# Mutating a nanobody against an NlpC/P60 domain-containing protein

The target was an NlpC/P60 domain-containing protein from Chromobacteriaceae.

Target sequence: MHATSEQINHMLALADAAGLHEACGVVLDSGRVYPCRNRSLLPAEYFELDPVDYAAAEQLGRVAGIWHSHPHGSAEPSWVDRAMCERTRLPWHIVSPGGGDYRYLEPSGWQAPLLGRPYCYGVFDCWELVRDWYRQERGMVLSRPPAAGEAGWSERGCNVIHDAATAMGFARHDGEPQAGDLAVFQMQSAVPNHLAVWLGDGRILHHLRDRPSETHVYGGYWARCMTGFWRYQG

Starting nanobody, numbered sequentially rather than by an antibody scheme: EVQLVESGGGLVQPGRSLTLSCAASGFTVSNYGMGWYRQAPGKQRELVAAISDSGTNYADSVKGRFTISRDNAKNSIYLQMNSLRPEDTALYYCARFVLSSRDPEWVWGQGTQVTVSS

This is the structural model for those sequences.
Amino acid sequence: MHATSEQINHMLALADAAGLHEACGVVLDSGRVYPCRNRSLLPAEYFELDPVDYAAAEQLGRVAGIWHSHPHGSAEPSWVDRAMCERTRLPWHIVSPGGGDYRYLEPSGWQAPLLGRPYCYGVFDCWELVRDWYRQERGMVLSRPPAAGEAGWSERGCNVIHDAATAMGFARHDGEPQAGDLAVFQMQSAVPNHLAVWLGDGRILHHLRDRPSETHVYGGYWARCMTGFWRYQG
Amino acid sequence: EVQLVESGGGLVQPGRSLTLSCAASGFTVSNYGMGWYRQAPGKQRELVAAISDSGTNYADSVKGRFTISRDNAKNSIYLQMNSLRPEDTALYYCARFVLSSRDPEWVWGQGTQVTVSS
């Protein structure tokens, strides 16, 4: 449900008070805008609702929506905002100070295009790209693997890629690759640290950290980093 | 792999005390909000207590009787339950909750049963 002018003005006042940091909180079923402290370690770019403030809000009523601010730029939802709105299964309210800008999102079944995704660990990464490719191209909903822990796992020598592939229902395949197989790479790492979808036409679809999701022609560097193909078993 | 394992539940008489423990693995508890939730048969899961670097919060029904704490060295959280009542009977869950621009994923334990009866 769209916010009223009073609710929007309340969010904007809270956003103004937060300066260059994202303001955030919830909207209760009573209509109350409830602020939560932003616990993000990068609060100019991200928000994380303080769980103690969230708990206090839950005692006042049912959480009916999430709100946050874009301290610079417009209230236009990013692809990350849209994806996270879908995952929370709650309406999102976005405000931008300085112009009184407001945008409303609700879960609709939206999925980001497979190409051009901004990288965001846990939201848009190599394994989320695999899951979305299967949903779009095969009509299949792969299991989401258990939370893999903190970013930086490959630098710590953790073999997250094999665990994630196994959790999604894949197993090592020693024969010829086919469309839908995973290509697993080890790129300057003690463990495998990258996944790609084998497209069947000599290309891979993948999402490297700090790059948009893209395709590459397989060969050269990728072939030198290849550790094996994995195939969906169910 | 992220896991939460609760322990310490059992059958107790009204007015007695019990301590629940939750051991976490795969993440550092001090980096997240943590909490205890409970669910009685036929009822919705409800918040009992939450803890983060910013402090604690308690459901009104347990305030003054229950205390949430954490031990960062053991990567664990606890719920001290004093002056237990029959209405505290429930399956108690440890939870890591994050609601952020990047992660809405709640992590739940399997729960530990607390039964308060005379």

All structures and binding effects described here were computed; none were measured.

## Step 1: S101T

Our model estimated that S101T, in CDR3, diminished binding. The serine had rested against target F47, with a hydrogen bond between their backbones and another to the F47 main chain. Threonine kept the backbone pairing and packing and reached target V80, but gave up the additional bond. Binder R102 and P104 also lost contact with target C120 and T88, respectively.

Threonine retains a hydroxyl, but its extra methyl group may have turned that hydroxyl away from its partner. The starting sequence remained the working design.

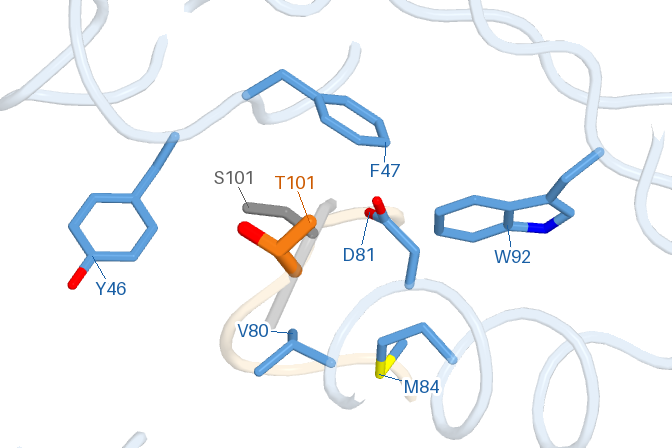
S101T beside target F47 and V80, with the old side chain in gray, the new one in orange and target residues in blue. Dashes in these pictures mark polar contacts in a single prediction; the text goes by what most predictions agree on, which may be fewer bonds.

## Step 2: A50E

What A50E produced, in the prediction, was much weaker binding. This CDR2 alanine had only grazed target P51, V52 and A55, and with glutamate the binder could not be placed reliably. A long, charged side chain probably fitted poorly against this nonpolar patch of helix. Alanine stayed.

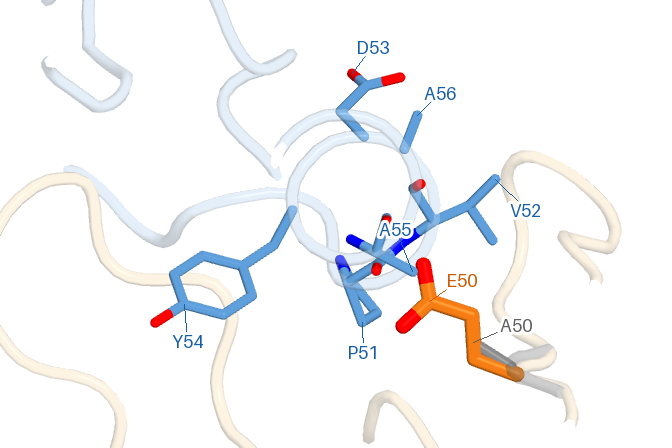
A50E, with the variant laid onto the earlier design's pose, near target P51, V52 and A55.

## Step 3: S52A

Binding was computed for S52A, in CDR2, and the mutation helped. Serine and alanine both lay against target P51, so the contacts alone did not explain the gain. One possibility is that a methyl group suited the nonpolar proline ring better than a hydroxyl, which is costly to bury without a partner. S52A entered the working design.

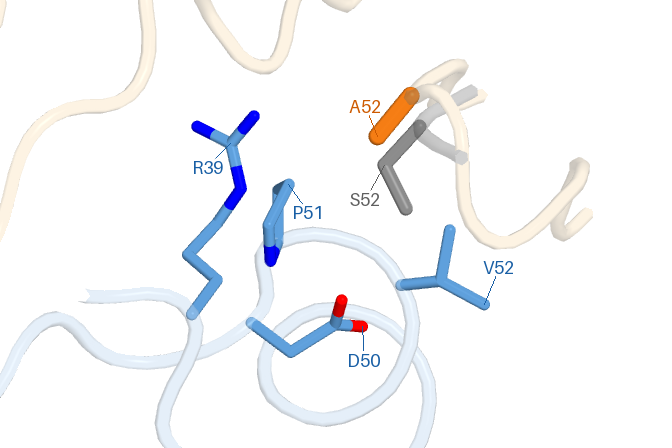
S52A with target R39, D50, P51 and V52.

## Step 4: Y58F

According to the prediction, the Y58F variant bound about as well as the working design. The CDR2 tyrosine had used its backbone to hydrogen-bond with target Q59, whereas phenylalanine made no persistent contact. Apparently neither that bond nor the tyrosine hydroxyl contributed much. The mutation was not kept.

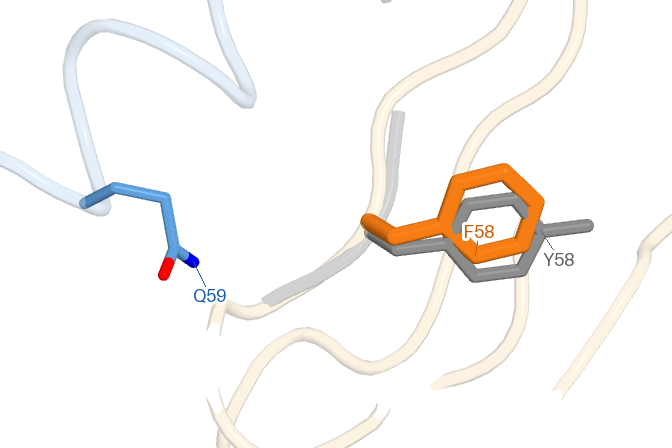
Y58F with target Q59.

## Step 5: D103M

With D103M, the binder's modelled hold on the target was essentially unchanged. At this CDR3 position, aspartate and methionine each merely brushed target M84. A backbone hydrogen bond appeared between binder V2 and target A147, but neither this nor the removal of a charge brought a net benefit. The working design retained D103.

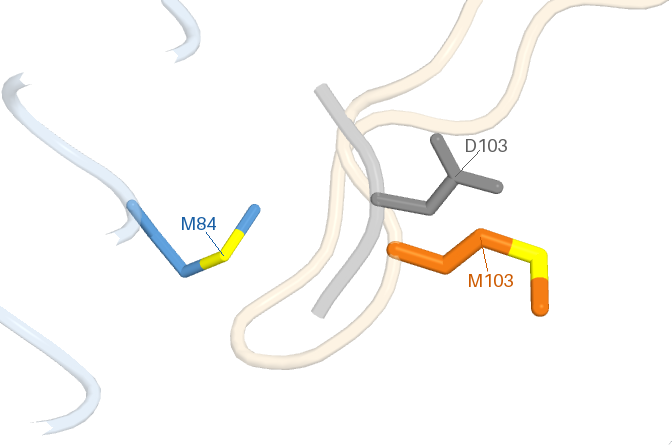
D103M with target M84.

## Step 6: S54Y

With S54Y, the predicted complex seemed far more loosely bound. The CDR2 serine had formed a hydrogen bond with target D50, and the tyrosine variant had no dependable binding geometry. Tyrosine carries its hydroxyl at the far end of a bulky ring, so it probably could not reproduce the short link to the aspartate without crowding. Serine was retained.

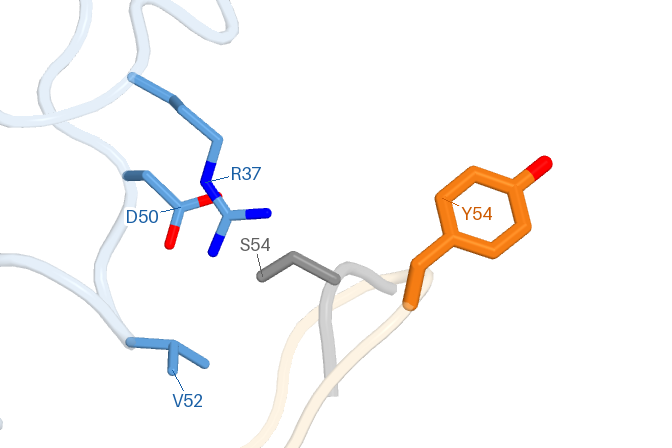
S54Y with target R37, D50 and V52.

## Step 7: A50E on the S52A background

Our model estimated that A50E, now alongside S52A, greatly diminished binding. Binder A50 had lightly touched target P51 and A55, and glutamate again left the binder's placement uncertain. Trimming nearby binder residue 52 had evidently not made a large, charged group acceptable here. The mutation was discarded.

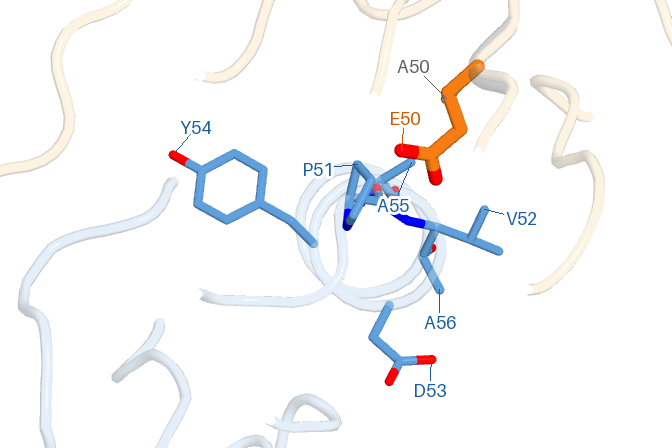
A50E, with the variant overlaid on the earlier design's pose, beside target residues P51 through A56.

## Step 8: G33Q

G33Q, in CDR1, produced much weaker predicted binding. The glycine had made glancing contact with target R39 and P51, while the glutamine variant yielded no trustworthy arrangement. Glycine may have mattered for the space it left or for the backbone shapes it allowed, so sparse contacts need not mean that a position is free to change. G33 stayed.

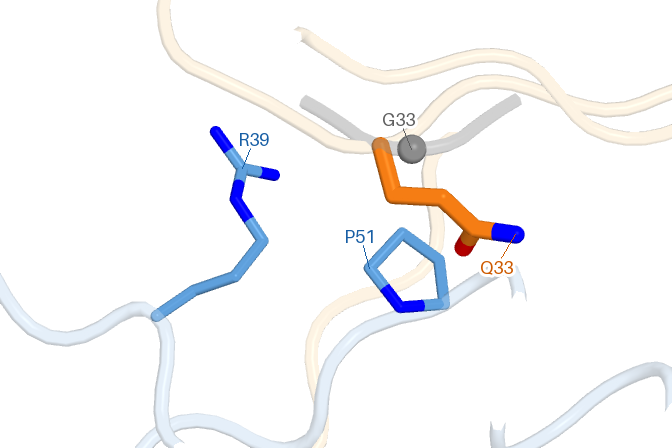
G33Q with target R39 and P51.

## Step 9: W106E

Binding was modelled for W106E, which hurt it severely. The CDR3 tryptophan had leaned on target Y54, and glutamate found no lasting partner. Binder Y37 lost its hydrogen bond to target E58, and binder P104 parted from target T88. New contacts from binder N57 to target V52 and from the binder D60 backbone to target Q59 did not compensate.

The likely lesson is that a carboxylate could not replace a broad aromatic surface against the target's tyrosine. W106 was kept.

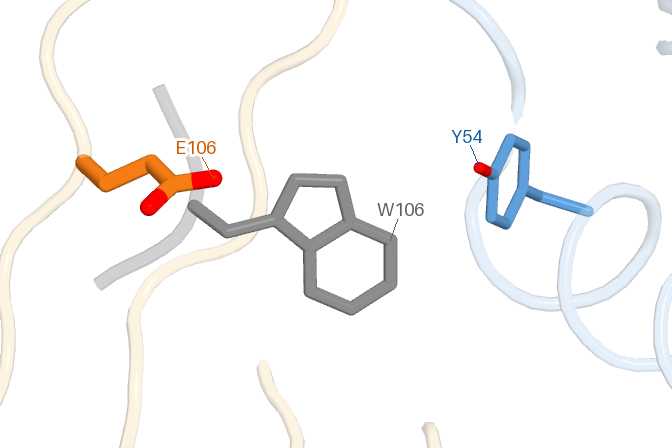
W106E with target Y54.

## Step 10: D103L

According to the prediction, the D103L variant bound better than the working design. Where aspartate had skimmed target M84, leucine settled against target A147. Binder R96 gained a hydrogen bond to the backbone of that alanine, and binder V2 and V98 gained packing with target A148 and E48, respectively. Contacts from binder E1 to target P146 and from binder F97 to target Y54 disappeared.

Methionine had removed the same charge without benefit, so leucine's branched shape probably mattered in fitting this small, nonpolar stretch of target loop. D103L joined S52A in the working design.

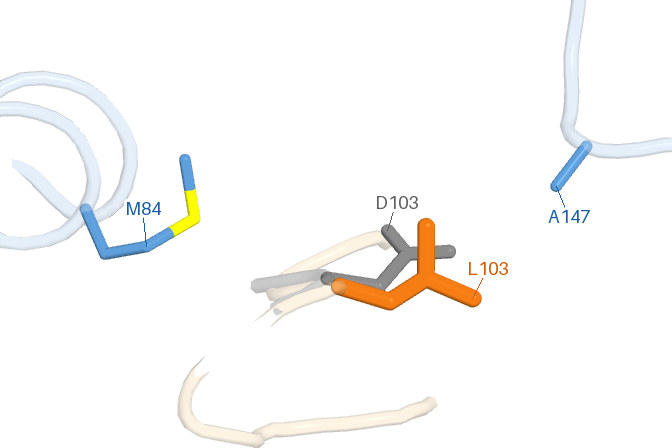
D103L with target M84 and A147.

## Step 11: G55I

With G55I, the binder's predicted hold loosened sharply. This CDR2 glycine had just reached target V52, and the isoleucine variant could not be positioned with confidence. Although isoleucine and valine are chemically compatible, the loop may have lacked room or needed glycine's backbone freedom. The working design kept G55.

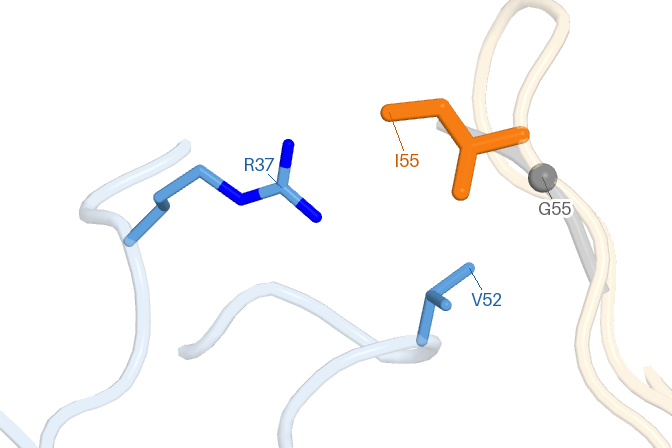
G55I with target R37 and V52.

## Step 12: S100R

With S100R, in CDR3, the modelled complex seemed much more loosely bound. Serine had sat against target E48. Arginine instead made only faint contact with target Y121, G122 and A147 through G149, and the binder shifted on the target.

Binder R102 picked up target F47 and V80, and binder L103 reached target T88. However, binder V2 lost target P146 and A148, and binder R96 lost its bond to target A147. Arginine near a glutamate might suggest a salt bridge, but none appeared, perhaps because the side chain was too long for the site. S100 stayed.

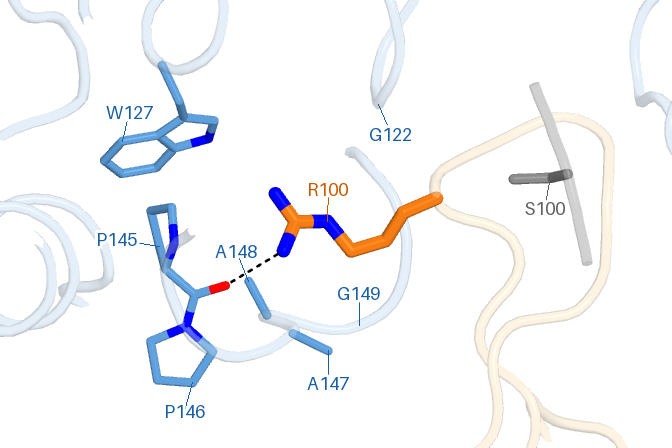
S100R, with the old binder laid onto the new pose, near target G122, A147, A148 and G149.

## Step 13: A50D

Our model estimated that A50D greatly reduced binding. The alanine had been in slight contact with target A55, and aspartate left no reliable picture of the complex. A shorter acid thus fared poorly, as glutamate had. Both are charged and larger than alanine, so these steps could not separate charge from size. A50 was retained.

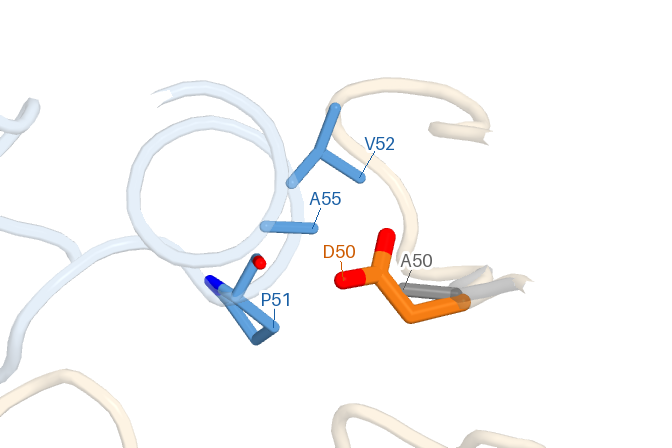
A50D, with the variant laid onto the earlier design's pose, near target P51, V52 and A55.

## Step 14: P104W

What P104W produced, in the model, was tighter binding. The CDR3 proline had contacted target M84, R87 and T88 along a helix. Tryptophan kept T88 and exchanged the others for target L49 and I66. Meanwhile, binder L99 lost target I66, and binder V98 lost target E48.

The large indole ring plausibly covered hydrophobic surface beyond proline's reach, taking over part of the role of L99. P104W was carried forward.

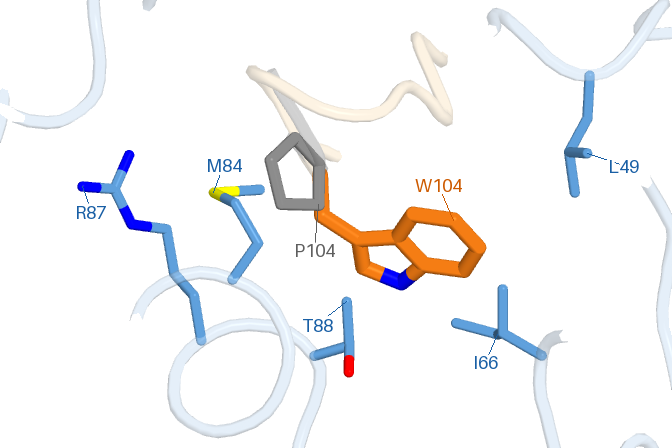
P104W with target L49, I66, M84, R87 and T88.

## The design with S52A, D103L and P104W

The best design combined these three mutations. It was predicted to bind far better than the starting nanobody, and its interface was modelled with confidence.

Final sequence: EVQLVESGGGLVQPGRSLTLSCAASGFTVSNYGMGWYRQAPGKQRELVAAIADSGTNYADSVKGRFTISRDNAKNSIYLQMNSLRPEDTALYYCARFVLSSRLWEWVWGQGTQVTVSS

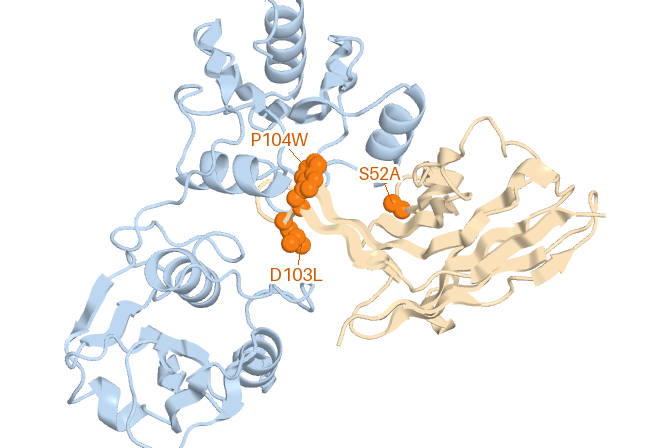
The whole final complex, with the target in pale blue, the binder in pale orange and the side chains changed from the start as orange spheres.

## What this target wants from a binder

The predictions favored an interface carried largely by CDR3. Binder L99 and S101 paired their backbones with target L49 and F47, and serine was preferred to the larger residues tried at binder positions 100 and 101. Around them, the target favored well-shaped nonpolar side chains: binder L103 against target A147, binder W104 against target L49, I66 and T88, and binder W106 against target Y54.

Near the target helix beginning at P51, the predictions favored small binder residues: glycine at 33 and 55, alanine at 50 and 52, and serine at 54 to hydrogen-bond with target D50. They argued against adding bulk on this face, putting an acid at binder position 50, or trading the aromatic ring at binder position 106 for a negative charge.